# Mutations in an antibody Fv against a Mycobacteriales alpha/beta hydrolase

A tryptophan on one of the target's helices was the landmark of this site, where loops from both antibody chains met. The target was an alpha/beta hydrolase from Mycobacteriales, and the binder was an antibody Fv.

Target sequence: MYLAEFVAPGPLTDDIADELSWKTAEFTSRIVLIVHGRRVGAQCLSLCWKELKIRRGTAVAVTTDRGFHPPDLEDRRALKEFTELFQTLTARR

Starting Fv: VH: EVQLVESGGGLVQPGGSLKLSCAASGFTFSDYETHWVRQASGKGLEWVGRIILDWDFEATAYAASMRGRLTISRDDSKNTAFLQMNSLKSDDTAMYYCVINFNRLFLQWGQGTLVTVSS VL: DIVMTQSPLSLSVTPGEPASISCRSSQSSPYSHSRTSVEWYLQKPGQSPQPLIYLHSKRASGVPDRFSGSGSGTDFTLKIIRVEAEDAGTYYCMQQSSKPATFGQGTRLEIK

Backbone model:
């Protein structure tokens, strides 16, 4: 299991949440967000992003672990690429 | 071994109700989206609905053609999903598949259970 | 709803020859800046569908490399380099970029 922690540069929107949900499909890893002490699968962000109440300054953790396969290298790449996209998209807020 | 097994299909009269089950083995059901897809005899595939259950929430969605007549639920303690169908019509006659969606792929399908709506 | 249109609806192929199936979506998502993707499934006679391709070009686990997917925008293609007898069945494209998920009408592949 790999972990990244950061402070959200800005809020989510419908479009950002949808894009992040789509990004998870590039990997076979399970990608999980941890926000305000809650865990949610990243593929579900398009449905639940409002409940997470993410705004500029919110502490965000992202983990990756096994999905249907065990390749350790994909889990690190998934974490890096997802986290970078999250920060890029929310920085425009 | 990963398996999905549907059950509960059968013959029902128009206006009747039926509850389908989908039992999962070899994986944890709560980690994935559960979808239902149907196929009328000699025809193509049609999405019916889905349920997402992840730690803190549950969300459902249904095809417009089935609106108000379906309830999808999941019992994670039994590793089983359900499709409750009400007010059935003859054009609901189809094979009903339970499907696991992961990373925008309907990755695992069951063998299907046949629902026949006929007088 | 997004309409997925397959072409051809039926084709007959000699073993060892290539096959190509196209799928066109009625629109792409205006709110996604990265992509629209299409999935491909094979339903062999008497069986449930099985996954072949997702995200328009990635092979599902266990799918032979003679299968490939491509496309972008609204136009997507499934190719089989050298058709084998076991490839017979009905091929479906599907999109789940927009809700609800929708399937193409299917392409029946017969082996001569």
């Amino acid at each position: 299991m790999y972990l990244a922690e950061f402070v959200a540069p800005g809020p989510l929107t419908d479009d950002i949440a949808d894009e992040l949900s789509w990004k998870t499909a590039e990997f076979t890893s399970r990608i999980v967000l941890i926000v305000h002490g809650r865990r949610v699968g990243a593929q579900c962000l398009s449905l639940c992003w409002k409940e997470l109440k993410i705004r500029r300054g919110t502490a965000v953790a992202v983990t990756t672990d096994r999905g249907f396969h065990p390749p350790d290298l994909e889990d690190r790449r998934a974490l890096k690429e997802f986290t970078e996209l999250f920060q890029t998209l929310t920085a425009r807020r | 071994e990963v398996q999905l097994v549907e059950s509960g299909g059968g013959l029902v009269q128009p206006g009747g109700s039926l509850k389908l089950s989908c039992a999962a083995s070899g994986f944890t059901f709560s980690d994935y989206e559960t979808h239902w897809v149907r196929q009328a005899s000699g025809k193509g595939l049609e999405w019916v609905g889905r349920i997402i259950l992840d730690w803190d929430f549950e969300a459902t969605a249904y095809a417009a053609s089935m609106r108000g007549r379906l309830t999808i639920s999941r019992d994670d303690s039994k590793n089983t999903a359900f499709l409750q169908m009400n007010s059935l019509k003859s054009d609901d006659t189809a094979m009903y598949y339970c499907v696991i969606n992961f990373n925008r792929l309907f990755l695992q399908w069951g063998q299907g259970t046949l629902v026949t709506v006929s007088s | 709803d997004i309409v997925m249109t397959q072409s051809p609806l039926s084709l007959s192929v000699t073993p060892g020859e290539p096959a190509s199936i196209s799928c066109r979506s009625s629109q792409s998502s205006p709110y996604s800046h990265s992509r629209t993707s299409v999935e491909w499934y094979l339903q062999k006679p008497g069986q449930s569908p099985q996954p072949l391709i997702y995200l328009h070009s990635k092979r599902a686990s266990g799918v032979p490399d003679r299968f490939s997917g491509s496309g972008s925008g609204t136009d997507f293609t499934l190719k089989i380099i050298r058709v084998e007898a076991e490839d017979a069945g009905t091929y479906y494209c599907m999109q789940q970029s927009s809700k609800p998920a929708t399937f193409g009408q299917g392409t029946r592949l017969e082996i001569k």

All structures and effects on binding were computed, not measured, with each outcome reflecting how a predicted interface was rated. Numbering runs sequentially along each chain rather than by an antibody scheme. Binder residues are labelled heavy or light, and unlabelled residues belong to the target. Each variant was compared with the parent sequence, meaning the best design up to that point.

In the starting model, heavy R104 and light S37, L55 and S97 surrounded the target's W22. Heavy CDR3 also reached A25, F27, T28 and F68, while heavy CDR2 lay along R38, R39, G41, L47 and C48.

## Heavy N103R

Heavy N103R was predicted to bind worse than the starting Fv. The asparagine, in CDR3, had rested against A25 and hydrogen-bonded to the backbone of F27. The variant could not be placed reliably on the target, so its contacts were unknown. A long, charged arginine may have been a poor substitute for a short amide so close to the target's main chain.

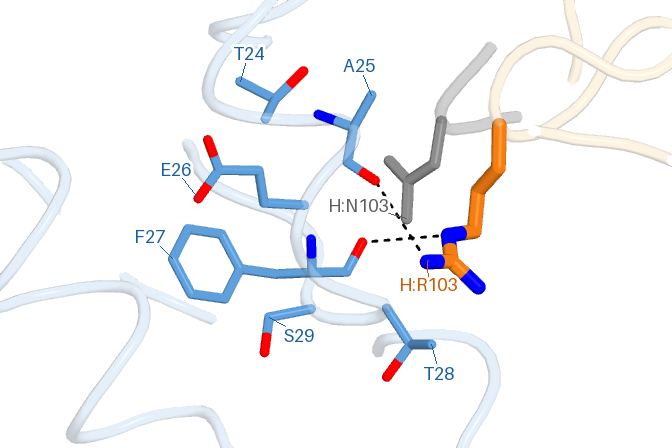
Heavy N103R beside target T24 through S29, with the old side chain in gray, the new one in orange and target residues in blue. These views use one predicted model apiece and draw its polar contacts as dashes; a bond that most other predictions lack is treated as absent in the text.

## Heavy R50T + light S97F

Computed binding went down with heavy R50T + light S97F, and the pair was dropped. Heavy R50 in CDR2 had only grazed L47, and light S97 in CDR3 had sat against W22. No dependable model of the new complex emerged. Phenylalanine might have crowded the tryptophan, but the effects of the two mutations could not be separated.

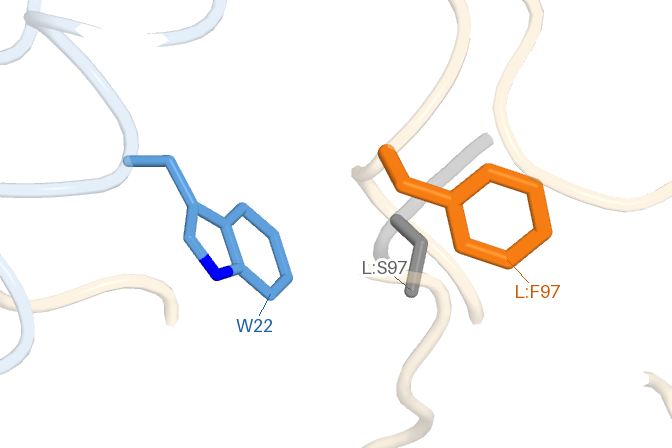
Light S97F with target W22.

## Heavy E33W + light S34K

Heavy E33W + light S34K ranked better and became the parent sequence. In heavy CDR1, a glutamate that had scarcely reached Q43 gave way to a tryptophan lying against Q43 and C44. Nearby, heavy D54 gained contact with C44, and the backbone of heavy D56 formed hydrogen bonds with R38 and the R39 backbone.

Light position 34, also in a CDR1, had no persistent contact before or after. The broad indole covering the target helix was therefore the likelier cause, although it was not tested alone.

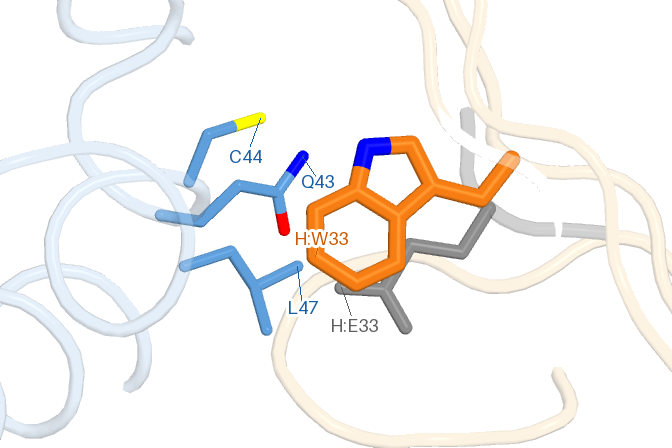
Heavy E33W with target Q43, C44 and L47.

## Heavy N103L

The heavy N103L variant was predicted to bind more weakly and was not kept. Its placement was too uncertain to show what replaced the asparagine's contacts with A25 and the F27 backbone. Leucine is close to asparagine in size, but its side chain cannot form hydrogen bonds. Together with the arginine result, this suggested that the position needed both compactness and polarity.

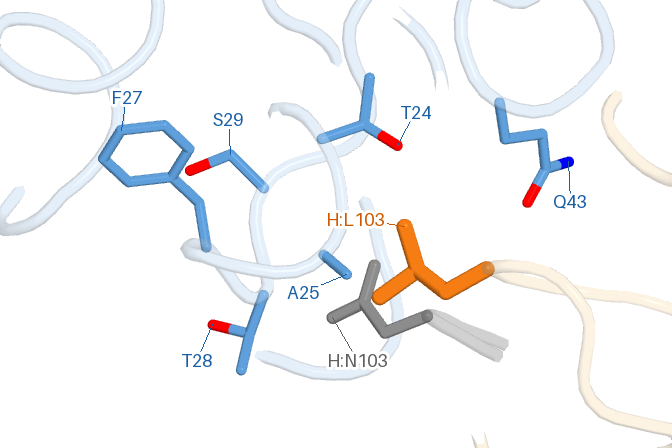
Heavy N103L with target T24, A25, F27, T28, S29 and Q43.

## Heavy I52L + heavy R104Y + light S37T + light Y54T

Combining heavy I52L + R104Y with light S37T + Y54T lowered computed binding, so the parent sequence stood. Heavy R104 and light S37 had both leaned on W22. Heavy I52 had made marginal contact with C44 and L47, as had the framework residue light Y54 with A25. The variant had no trustworthy pose. Altering two neighbours of W22 may have spoiled the fit there, but no single mutation could be blamed.

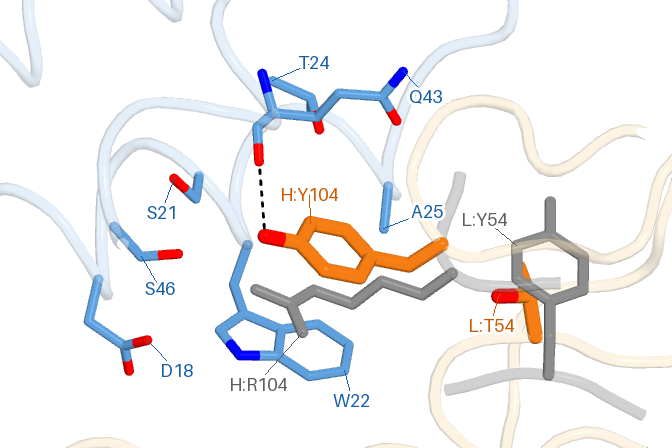
Heavy R104Y and light Y54T with target D18, S21, W22, T24, A25, Q43 and S46.

## Heavy W55M

Heavy W55M was predicted to bind far more tightly and was carried forward. The CDR2 tryptophan had covered V32, R39 and V40 on the target's strands, and methionine retained V32 and R39. Elsewhere, heavy W33 reached L47, heavy D56 settled against R38, and heavy N103 gained a hydrogen bond to the S29 backbone while leaving A25. A salt bridge from light R35 to E19 was lost.

As the only mutation, methionine accounted for the large gain. Its slim, flexible side chain plausibly preserved nonpolar contact while letting the neighbouring loops seat more closely than a rigid indole had allowed.

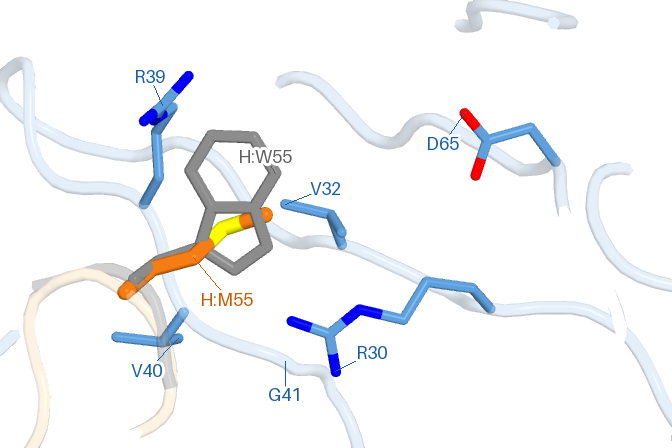
Heavy W55M with target R30, V32, R39, V40, G41 and D65.

## Light Y31H

Light Y31H left computed binding essentially unchanged, and the parent sequence was retained. The CDR1 tyrosine had lain against D14, D15 and D18, whereas histidine hydrogen-bonded to D15 and stayed against D18. Either polar ring appeared acceptable beside this acidic patch.

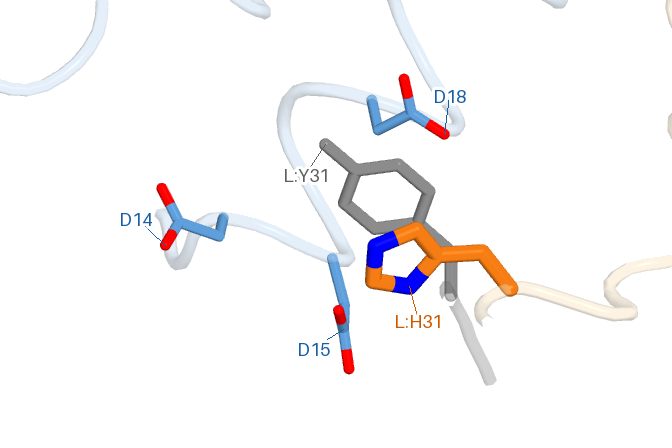
Light Y31H with target D14, D15 and D18.

## Heavy R104H + heavy L105R + light Y31H + light H33T

Computed binding went up with heavy R104H + L105R and light Y31H + H33T, and all four entered the parent sequence. Like the arginine before it, heavy H104 contacted W22 and Q43 and hydrogen-bonded to S21. It added a bond to the S21 backbone and gave up those to S46 and Q43, while heavy N101 gained one to Q43. Heavy position 105 exchanged contact with A25 for F68, an aromatic partner that suits arginine's long chain and flat tip.

Light H31 now hydrogen-bonded to D18 and touched W22, while light T33 lost the histidine's contacts with D18 and E19. Light K34 formed a salt bridge with E26, albeit near the like-charged K23, and light L55 left W22. Light Y31H had been neutral alone, so the gain probably involved the other mutations or their combination.

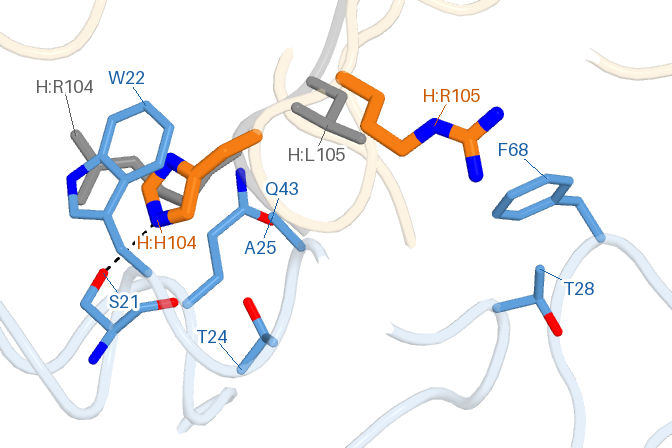
Heavy R104H + L105R with target S21, W22, T24, A25, T28, Q43 and F68.

## Heavy D56E + heavy F57N + heavy N101Q + light R35M

The variant carrying heavy D56E + F57N + N101Q and light R35M ranked worse and was set aside. Heavy F57 had spanned C44, L47, C48 and E51, but asparagine only brushed E51. Heavy E56 lost the aspartate's hold on R38 and R39, and heavy Q101 lost the bond to Q43. Light M35 kept neither the arginine's salt bridges to E19 and E26 nor its packing against W22 and K23.

Salt bridges from heavy D31 to R66 and heavy D54 to R30 also disappeared. Removing an aromatic ring from a largely nonpolar helix face was a plausible cost, though one of several.

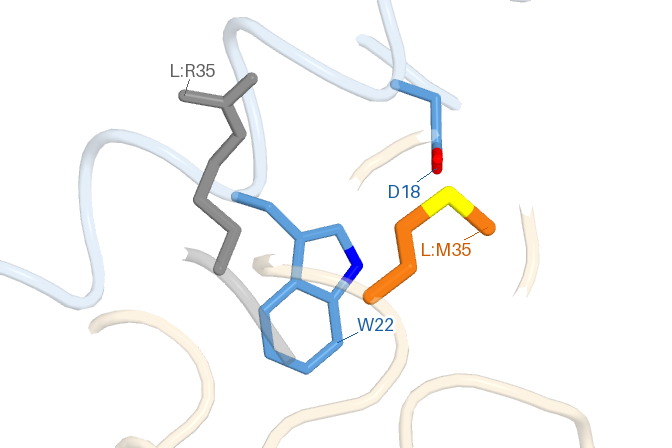
Light R35M with target D18 and W22, with the previous binder superimposed on the new pose.

## Heavy Y32R + light S97N

Heavy Y32R + light S97N ranked about level with the parent sequence and was not adopted. In heavy CDR1, the tyrosine's glancing contact with F68 was replaced by a hydrogen bond to the G67 backbone. Light N97 lost the serine's by now faint contact with W22. Other changes may have offset one another: light R35 gained a salt bridge to D18, for example, while heavy D31 lost its bridge to R66.

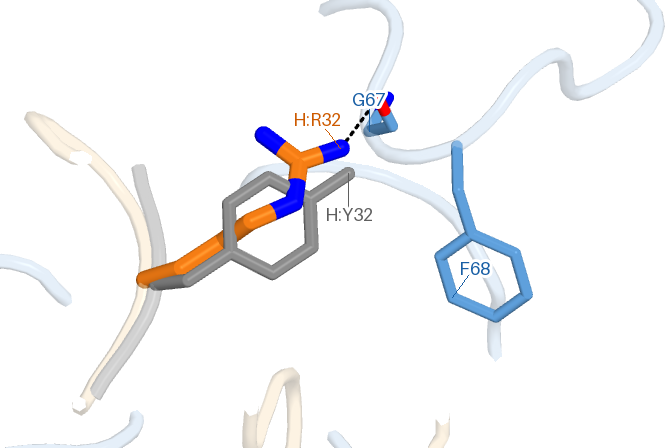
Heavy Y32R with target G67 and F68.

## Light R35S

Light R35S made no appreciable difference to predicted binding, and arginine stayed. Serine had no lasting target contact, giving up the salt bridges to E19 and E26 and the packing against W22 and K23. The loop's other contacts shifted, with light T33 meeting W22 and light H31 lying against D15 and D18. The bridges apparently contributed little overall, perhaps because the arginine had also been close to the positive K23.

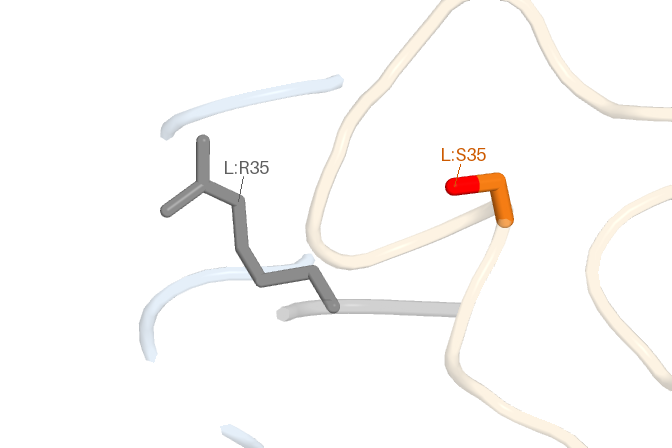
Light R35S, with the previous binder superimposed on the new pose and no target residue near enough to draw.

## Heavy Y32F + heavy D54N + heavy N103L + heavy L107I

Heavy Y32F + D54N + N103L + L107I was predicted to bind far worse and was discarded. In the parent sequence, heavy N103 hydrogen-bonded to the backbones of T24, F27 and S29. Leucine lay against T24 and T28 and kept only the bond from its own backbone to Q43. Heavy N54 preserved the G41 and C44 contacts but, being neutral, lost the salt bridge to R30. Heavy F32 and I107 both lost touch with F68.

Heavy N103L had already been unfavourable alone, which made it a likely contributor, although the other mutations may have deepened the fall.

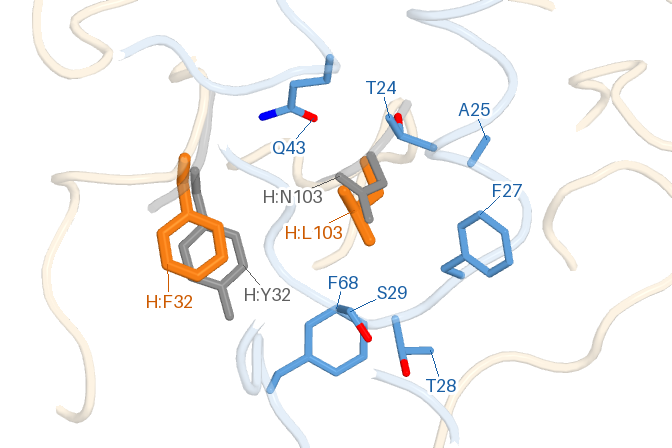
Heavy N103L and heavy Y32F with target T24, A25, F27, T28, S29, Q43 and F68.

## Heavy F102T + light R35I + light L55M + light Q96V

Computed binding went down sharply with heavy F102T and light R35I + L55M + Q96V, and none was kept. Heavy F102 in CDR3 had stretched across T28, S29, R30 and F68, whereas the smaller threonine reached only F68. Light I35 retained W22 without the salt bridges, light M55 added E26 to the existing A25 contact, and light V96 stayed against W22.

Since the light R35 bridges had proved dispensable, loss of the phenyl ring was the most plausible explanation, but no variant isolated it.

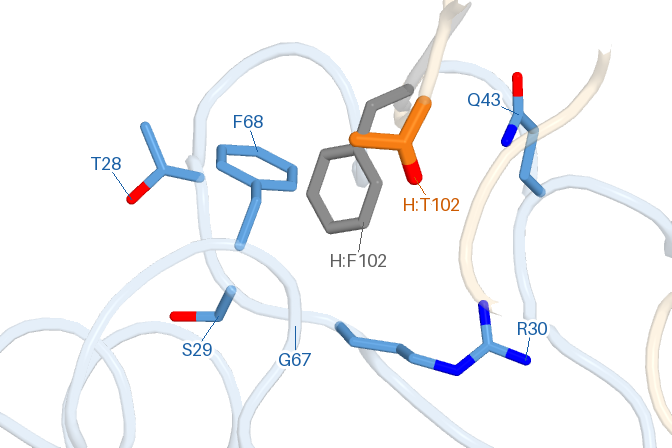
Heavy F102T with target T28, S29, R30, Q43, G67 and F68.

## Light R35K

Light R35K was predicted to bind about as well as the parent sequence, which remained in place. Despite keeping the positive charge, lysine held none of the arginine's contacts with E19, W22, K23 or E26. Its neighbour, light K34, switched from E26 to a salt bridge with D18 and touched W22. As with serine, the loop seemed able to find an equivalent arrangement.

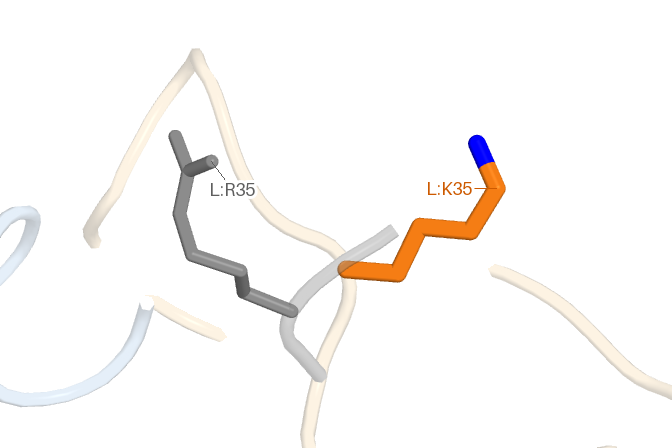
Light R35K, with the previous binder overlaid on the new pose and no target residue within drawing range.

## Heavy D31S + light K34R

With heavy D31S + light K34R, computed binding held roughly steady, and the pair was not carried forward. Heavy S31 stayed against R30 but lacked the aspartate's salt bridges to R30 and R66. Light R34 left the lysine's place near E26 and K23 to pair with D18 and rest against W22. Either these charge pairs mattered little, or a gain on one chain balanced a loss on the other.

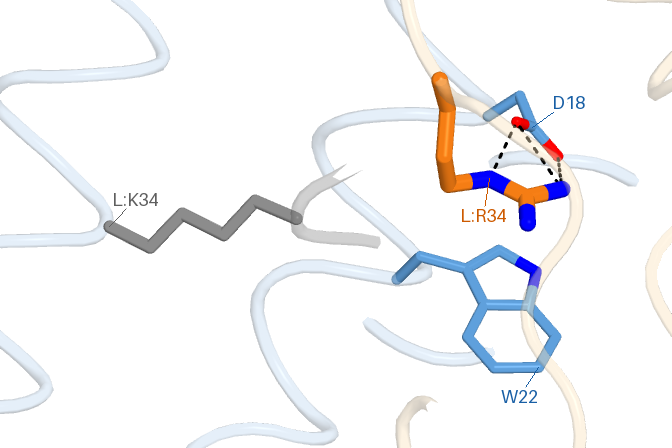
Light K34R with target D18 and W22, with the previous binder overlaid on the new pose.

## Heavy L107V

Heavy L107V ranked much the same as the parent sequence and did not replace it. Valine maintained this CDR3 position's contact with F68, suggesting that a smaller aliphatic side chain was sufficient. Heavy R105 lost its contact with F68, while heavy H104 gained a hydrogen bond to the Q43 backbone.

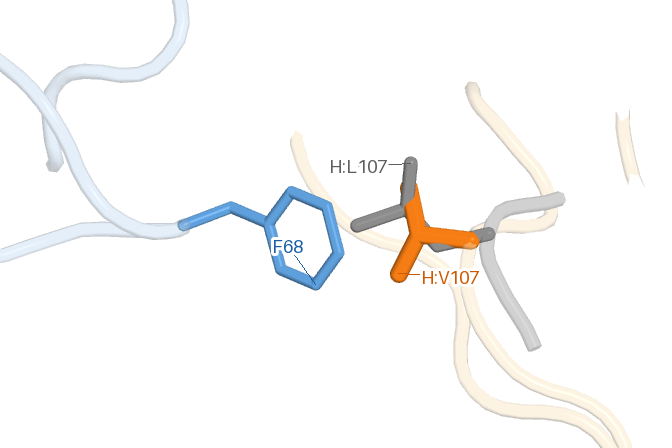
Heavy L107V with target F68.

## The resulting design

The best design carried heavy E33W + W55M + R104H + L105R and light Y31H + H33T + S34K. It was predicted to bind far better than the starting Fv, and its interface was modelled with confidence.

Final Fv: VH: EVQLVESGGGLVQPGGSLKLSCAASGFTFSDYWTHWVRQASGKGLEWVGRIILDMDFEATAYAASMRGRLTISRDDSKNTAFLQMNSLKSDDTAMYYCVINFNHRFLQWGQGTLVTVSS VL: DIVMTQSPLSLSVTPGEPASISCRSSQSSPHSTKRTSVEWYLQKPGQSPQPLIYLHSKRASGVPDRFSGSGSGTDFTLKIIRVEAEDAGTYYCMQQSSKPATFGQGTRLEIK

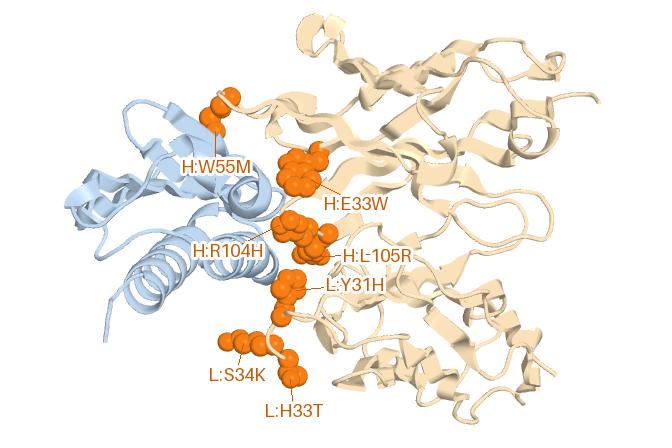
The whole final complex, with the target in pale blue, the binder in pale orange and side chains that differ from the start as orange spheres.

## What the target wanted from a binder

The predictions favored an interface carried mainly by the heavy chain. The clearest evidence supported flexible methionine over tryptophan at heavy 55, against V32 and R39, and asparagine at heavy 103, bonding to the backbone of T24, F27 and S29. Combined variants pointed less directly to aromatic rings at heavy 33 and 57, along the helix bearing C44 and L47, and at heavy 102, between R30 and F68. They were also consistent with keeping aspartates at heavy 54 and 56 near the target's arginines, histidine at heavy 104 beside S21 and W22, and arginine at heavy 105.

The light chain helped enclose W22, but its CDR1 tolerated different side chains and salt bridges with little computed effect. The changes to avoid were a long charged or nonpolar residue at heavy 103 and, more tentatively, small polar replacements for heavy F57 or F102 and added bulk around W22.